Editing a nanobody against a DUF211 protein

The starting design was a 118-residue nanobody, modelled against a DUF211 domain-containing protein from Candidatus Lokiarchaeota.

Target sequence: MIRRLVLDILKPFDPEINIVATELINRCKNSNDVSVNITVYEVDKLTTTCKVIIEGTHLDYDEIQEILISMNCVIHSLDQVVAGSKLVEDIDTPLD

Starting nanobody: QVQLVESGGGLVQPGGSLRLSCVASGFTFSLYSMNWFRQAPGKEREFVAGVTGKDSYTYYADSVKGRFTVSRDDAKNTVYLQMNSLKPEDTGVYYCKRFDIERREELWGQGTQVTVSS

Here is the predicted structure of the unmutated complex.
Amino acid sequence: MIRRLVLDILKPFDPEINIVATELINRCKNSNDVSVNITVYEVDKLTTTCKVIIEGTHLDYDEIQEILISMNCVIHSLDQVVAGSKLVEDIDTPLD
Amino acid sequence: QVQLVESGGGLVQPGGSLRLSCVASGFTFSLYSMNWFRQAPGKEREFVAGVTGKDSYTYYADSVKGRFTVSRDDAKNTVYLQMNSLKPEDTGVYYCKRFDIERREELWGQGTQVTVSS
């Protein structure tokens, strides 16, 4: 089971990252268990490049890809995957 | 010819309603997300609402959430914006937009004027 995904994406300027983050949370099947962090690190004329960190207990990468693609984003790379049946998460974990 | 044509704007009193339409031609409409923007005099264009292609999910700017509804009819190549409970702050030119991320190309309509005043 996947607990974290880190994606490098290209997105259009609009909608802004607050809307993209909200849609990722709201459209995932286990929305109450999903957290999203989006950071813009490059701004171009019509697009931004963003780092998307998604955390949960049973993340579905295909579902997350479909949501991002539907919002006119391109996934450049999957930079990190964290998987496990537990507990690393049963202890207080520091920043990775 | 690839184009977007907006219609349905007009003069309306505060609290009133308008329905905007944007008819698309020259491309496979159902594949693209469609967005509405508006521009008040002396201000930059701002995002209003959008609807995704294929799965038709909708999303909104906070300033219009609960008052505006975006929808699409792929058989008619048309995206709509139903605007209810209109306020003077909603006054502006409303544009529809398609963005092609692969080609990094914007396509805009010419806009339709919405004026909300007493």

All structures and outcomes here came from computation rather than experiment. Residues are numbered sequentially along each chain, not by an antibody scheme.

The binder's CDR2 lay against the target's helices: Asp55 formed a salt bridge with target Arg27, and Tyr59 rested on target Pro15, Ile19, Glu23 and Met71. From CDR1, Ser33 hydrogen-bonded to the backbone of target Ser70. CDR3 covered neighbouring loops and strands with Phe99 and Ile101, while its Arg104 paired with target Asp44. Framework residues Phe37 and Phe47 met target Asp14. Each trial edited the best design so far, called the reference, and was compared with it.

The first trial changed Asp100 to Thr in CDR3, and the predicted interaction was severely undermined. Asp100 had only grazed target Asn72, yet the variant could not be placed reliably on the target. The contacts did not explain this, though the aspartate may have helped shape the loop between binder Phe99 and Ile101.

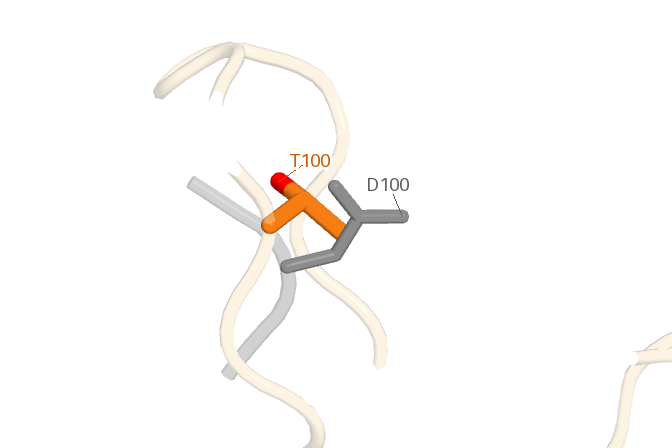
Asp100 to Thr, with no target residue near enough to draw; close-ups show the old side chain in gray, the new one in orange and target residues in blue. Dashes in these pictures mark polar contacts in a single prediction; the text counts only contacts that most of the models share.

After Tyr59 to Ile in CDR2, predicted affinity stood below that of the reference. The tyrosine had spread across target Pro15, Ile19, Glu23 and Met71, whereas the isoleucine variant had no dependable binding mode. A shorter, branched side chain probably could not cover this largely nonpolar patch in the same way.

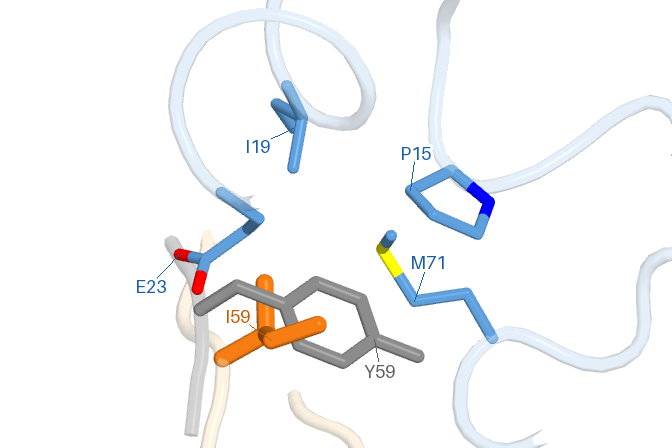
Tyr59 to Ile, with target Pro15, Ile19, Glu23 and Met71.

For the variant combining Leu31 to Lys in CDR1 with Thr58 to Pro in CDR2, binding was expected to be stronger than the reference's. Position 31 had no lasting contact with the target in either form, and position 58 only brushed target Glu23 before and after, so the contacts offered no explanation. Proline may have stiffened CDR2, but neither edit was tested alone. Both were carried forward.

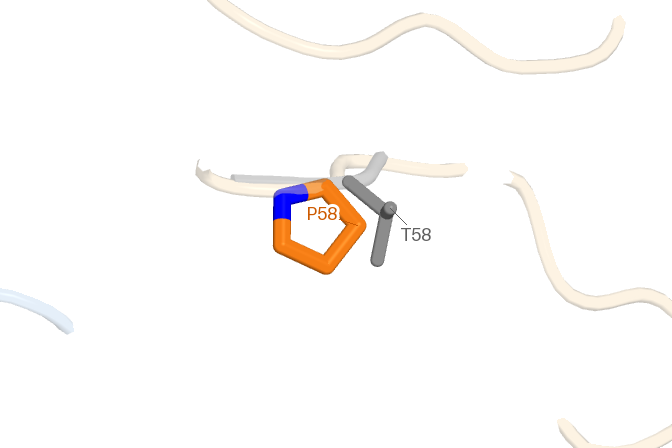
Thr58 to Pro, with no target residue close enough to be drawn.

With Asp55 to Tyr in CDR2, the modelled binder appeared to hold the target much more tightly, and this design became the reference. The aspartate's salt bridge with target Arg27 gave way to a ring lying against target Arg27, Ile67 and Ser70. An exposed salt bridge competes with water, while a tyrosine can bury both an aliphatic side chain and the flank of an arginine, which may explain the gain.

The surrounding interface shifted too. Binder Tyr32 settled against target Asn72, the backbone of binder Ser33 hydrogen-bonded to that same asparagine, and binder Gly53 formed a backbone-to-backbone bond with target Ser70. In exchange, binder Phe37 left target Asp14, binder Phe47 left target Ile19, and binder Thr52 left target Ser70.

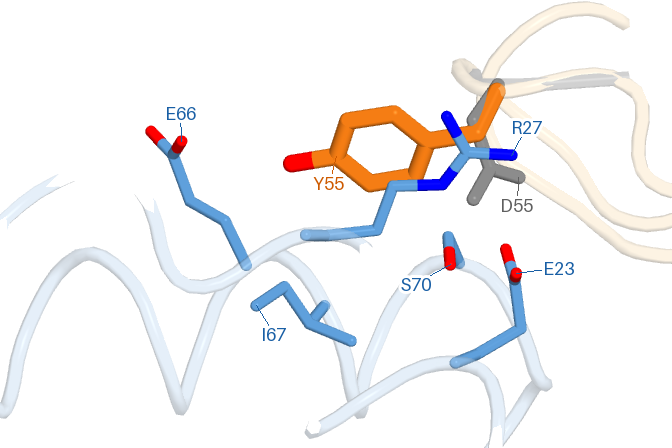
Asp55 to Tyr, with the old binder overlaid on the new pose beside target Glu23, Arg27, Glu66, Ile67 and Ser70.

The edit Lys54 to Glu in CDR2 greatly weakened the predicted interaction. The lysine had formed a salt bridge with target Glu66, while the glutamate made no persistent contact. Reversing the charge presumably replaced an attraction to this helix with a repulsion.

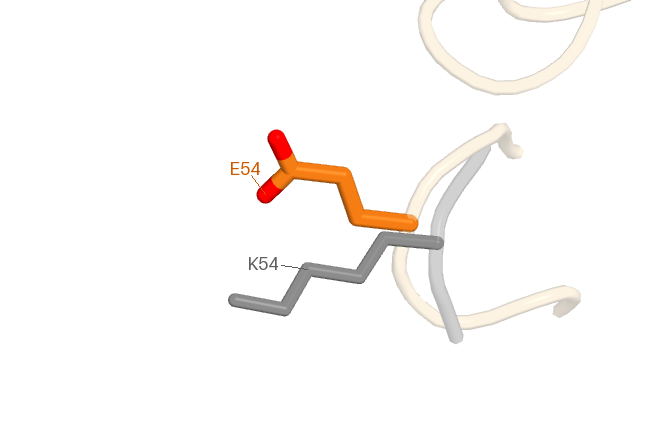
Lys54 to Glu, with the old binder overlaid on the new pose and no target residue near enough to draw.

Computed affinity after Arg104 to Glu in CDR3 fell far below that of the reference. The arginine had leaned on target Leu10 and paired with target Asp44, and no convincing complex emerged without it. Glutamate is shorter and would face the aspartate with a like charge, so both packing and electrostatics may have suffered.

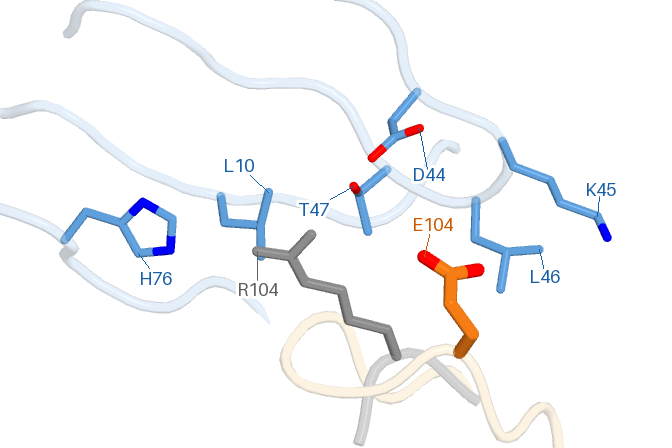
Arg104 to Glu, overlaid on the reference pose, with target residues including Leu10, Asp44 and Leu46.

The CDR2 variant Tyr57 to Trp was expected to bind more weakly than the reference. The tyrosine had rested on target Ile19 and Glu23, but the tryptophan lay against target Arg27, Ile67 and Ser70, the patch used by binder Tyr55. Framework residues Phe37 and Phe47 gained contacts, while binder Tyr32, Ser33 and Gly53 lost those acquired with Tyr55. The larger ring seems to have nudged the binder away from its backbone hydrogen bonds to target Ser70 and Asn72.

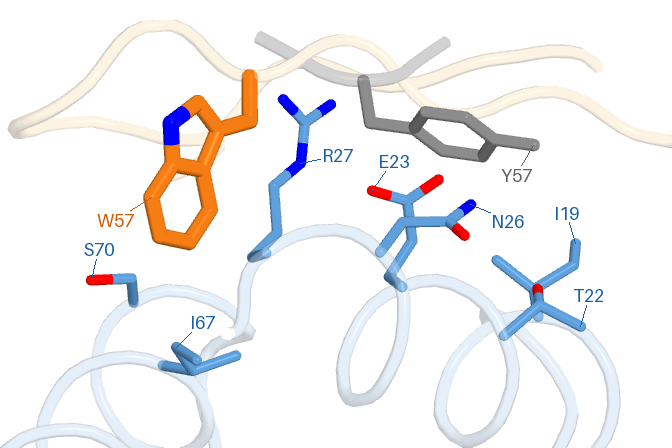
Tyr57 to Trp, with target residues including Ile19, Glu23, Arg27, Ile67 and Ser70.

With Ser33 to Arg in CDR1 and Thr52 to Glu in CDR2, the binder was predicted to bind far less tightly. Ser33 had hydrogen-bonded to target Ser70 and Asn72, and Thr52 had sat against target Met71. The variant's position on the target was uncertain. Long, charged side chains probably fitted poorly where the chains approached so closely, although either edit could have been responsible.

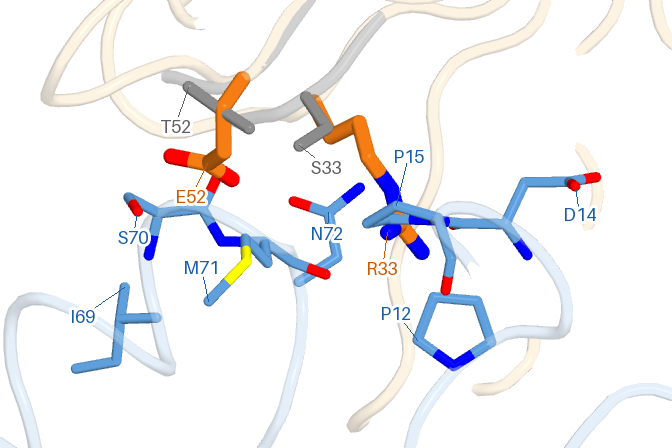
Ser33 to Arg and Thr52 to Glu, overlaid on the reference pose, with target residues including Ser70, Met71 and Asn72.

Together, Tyr57 to Asn in CDR2 and Ile101 to Leu in CDR3 badly undermined the modelled interaction, leaving no reliable pose. The first edit removed the ring from target Ile19 and Glu23. The second moved the branch point of a side chain that had nestled among target Leu10, Lys11, Asn72 and Val74. Such a site can be sensitive to shape even at constant size, but the two effects could not be separated.

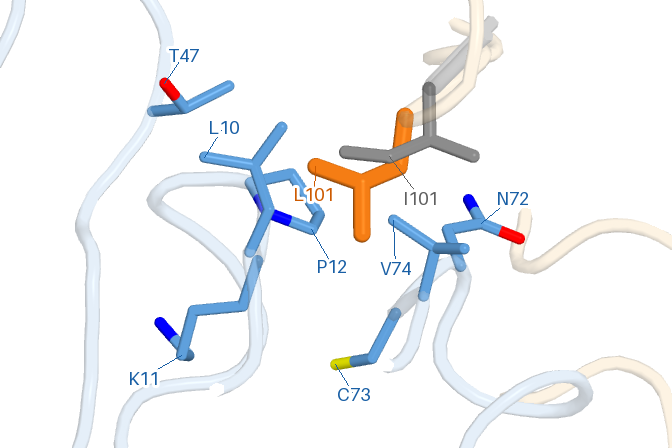
Ile101 to Leu, overlaid on the reference pose, with target residues including Leu10, Lys11, Asn72 and Val74.

After Ser33 to Gly in CDR1 and Tyr59 to Met in CDR2, predicted affinity stood far below the reference's. No well-defined complex was found. Glycine may have loosened the backbone beside target Ser70 and Asn72, while methionine put a flexible chain in place of the ring on target Pro15 and Ile19. The result agreed with the earlier cost of replacing Tyr59, without isolating it.

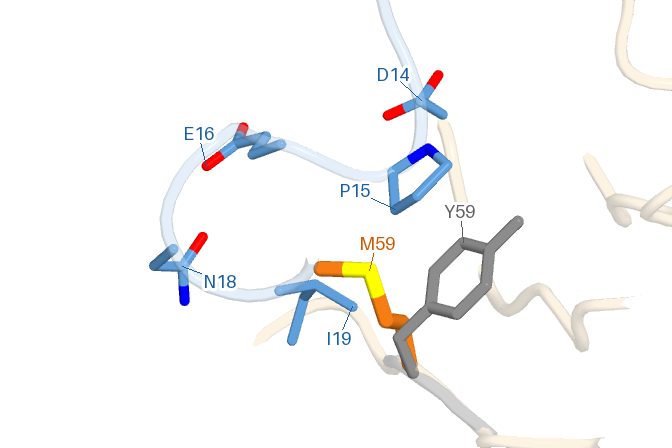
Tyr59 to Met, overlaid on the reference pose, with target residues including Asp14, Pro15 and Ile19.

For Tyr57 to His in CDR2 combined with Glu106 to Lys in CDR3, the expectation was much weaker binding than the reference's. The tyrosine had covered target Ile19 and Glu23, and the glutamate had lain against target Leu46. The variant could not be positioned with confidence, so it remained unclear whether the smaller ring, the reversed charge or both were to blame.

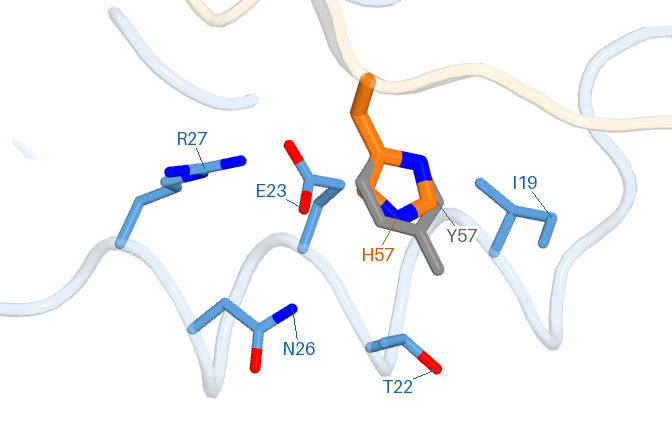
Tyr57 to His, overlaid on the reference pose, with target residues including Ile19, Glu23 and Arg27.

With Asn35 to Glu in CDR1 and Lys54 to Arg in CDR2, the binder appeared far less tightly bound in the prediction, and its placement was doubtful. Arginine preserved the charge that had paired with target Glu66, though in a bulkier form. Asn35 had only skimmed target Asp14, but a glutamate there could bring two acids together. That repulsion was a plausible cause, untested on its own.

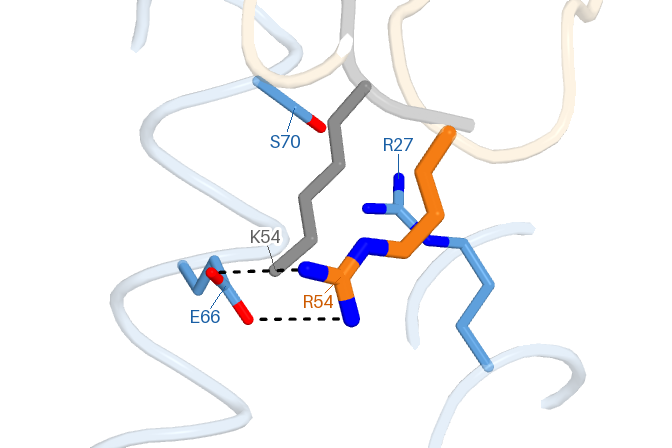
Lys54 to Arg, with target Arg27, Glu66 and Ser70.

Changing Tyr59 to Phe in CDR2 sharply weakened the computed interaction. Both rings rested on target Pro15 and Ile19, so the contacts did not account for the loss. The side chains differ only by a hydroxyl, which suggested that this group mattered, perhaps through the nearby polar surface or water. Isoleucine and methionine had lacked it too.

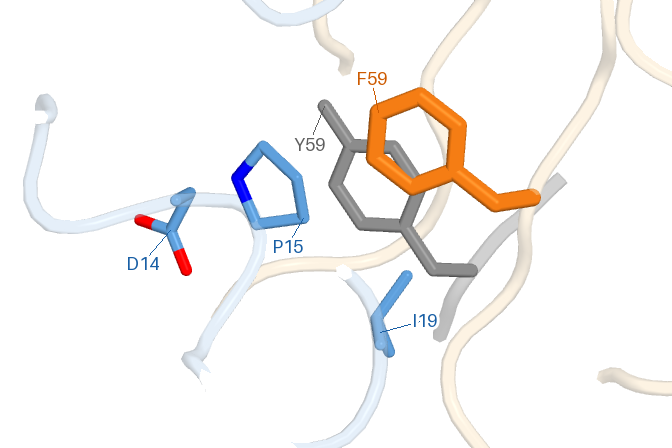
Tyr59 to Phe, with target Asp14, Pro15 and Ile19.

Predicted affinity after Tyr32 to Ser in CDR1 and Lys54 to Tyr in CDR2 was far below that of the reference. The variant had no trustworthy pose. It lacked both the ring that had lain on target Asn72 and the charge that had paired with target Glu66. Losing the salt bridge could have been enough, given the result with Glu54, but Ser32 may have contributed.

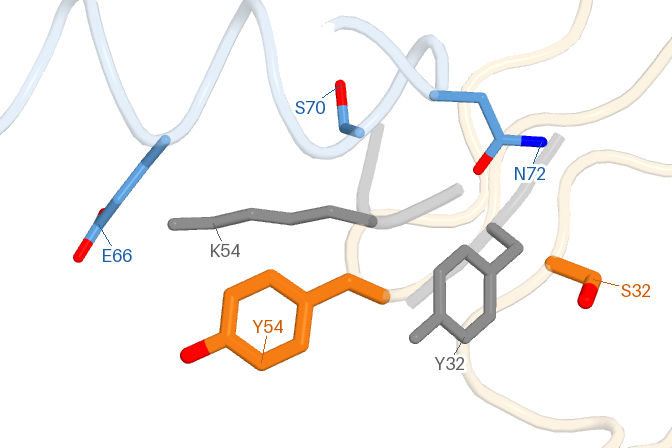
Lys54 to Tyr and Tyr32 to Ser, with target Glu66, Ser70 and Asn72.

The CDR3 variant Phe99 to Met was expected to bind much more weakly than the reference. The phenylalanine had fitted against Pro12, Leu46 and Thr47 in the target's loops, and with methionine no clear binding mode remained. Since both residues are hydrophobic, the site probably depended on the broad, rigid shape of the ring.

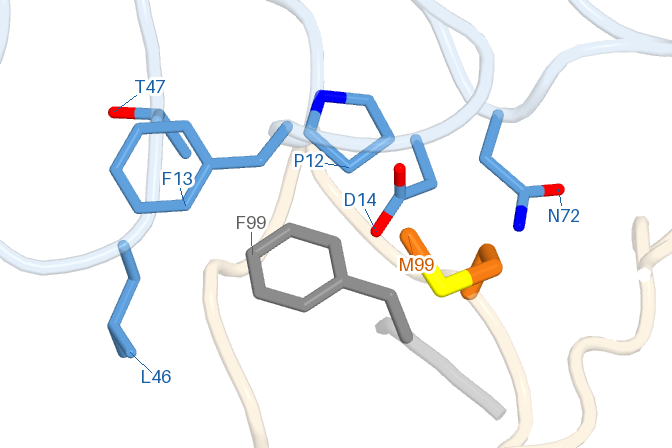
Phe99 to Met, overlaid on the reference pose, with target residues including Pro12, Leu46 and Thr47.

With Ser33 to Ala in CDR1 and Tyr57 to Thr in CDR2, the binder was predicted to bind more tightly, and both edits entered the reference. Ala33 hydrogen-bonded through its backbone to target Ser70 and Asn72, so the serine hydroxyl was not needed for those links, and it added a nonpolar contact with target Met71. Thr57 gave up target Ile19 but stayed against target Glu23 and hydrogen-bonded to it and to target Arg27. Binder Tyr32 slipped off target Asn72. Each new side chain seemed to suit its surroundings, but the credit could not be divided between them.

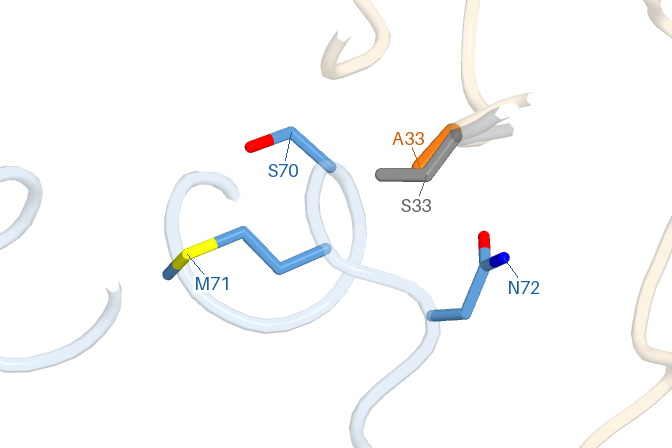
Ser33 to Ala, with target Ser70, Met71 and Asn72.

The paired CDR3 edits Phe99 to Val and Ile101 to Val severely undermined the predicted interaction. Phe99 had covered target Pro12, Leu46 and Thr47, and Ile101 had met target Leu10, Lys11, Asn72 and Val74. With both shortened, the binder could not be placed reliably, probably because too little nonpolar surface reached the target. Their separate shares were unknown.

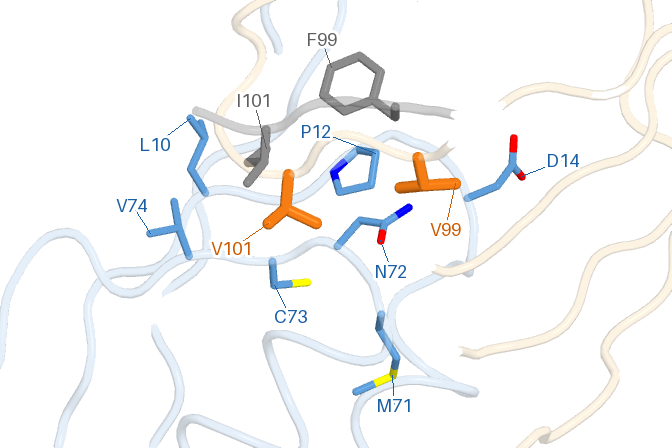
Phe99 to Val and Ile101 to Val, overlaid on the reference pose, with target residues including Leu10, Pro12, Asn72 and Val74.

The best design overall carried Leu31 to Lys, Ser33 to Ala, Asp55 to Tyr, Tyr57 to Thr and Thr58 to Pro. It was predicted to bind far more strongly than the starting nanobody, and its interface was modelled with confidence.

Final nanobody: QVQLVESGGGLVQPGGSLRLSCVASGFTFSKYAMNWFRQAPGKEREFVAGVTGKYSTPYYADSVKGRFTVSRDDAKNTVYLQMNSLKPEDTGVYYCKRFDIERREELWGQGTQVTVSS

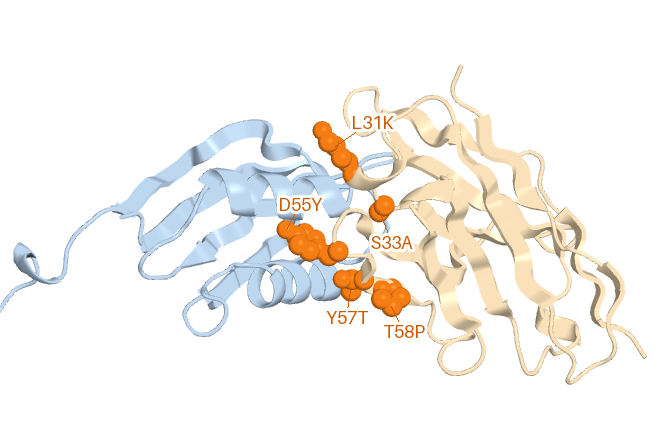
The final complex, with the target in pale blue, the binder in pale orange and side chains that differ from the start as orange spheres.

Against the target's helices, the predictions favored tyrosine at binder position 55, covering target Arg27, Ile67 and Ser70, and lysine at 54, opposite target Glu66. At binder position 59, on target Pro15 and Ile19, they favored tyrosine even over phenylalanine. Alanine at binder position 33 and threonine at 57 were favored as a pair, the first beside target Met71 and the second bonding to target Glu23 and Arg27. The better models also kept the backbone of binder residues 33 and 53 close to the target's Ser70 to Asn72 stretch.

On the target's loops and strands, the predictions favored keeping CDR3 intact, with an aromatic ring at 99, aspartate at 100 and arginine at 104. Arg104 still touched target Leu10 in the final model, though its salt bridge was no longer seen. Isoleucine at binder position 101 was best retained, on the weaker evidence of paired edits. The changes to avoid, by these predictions, were acids at binder positions 54 and 104, extra bulk at 57, and probably large charged residues at 33 and 52.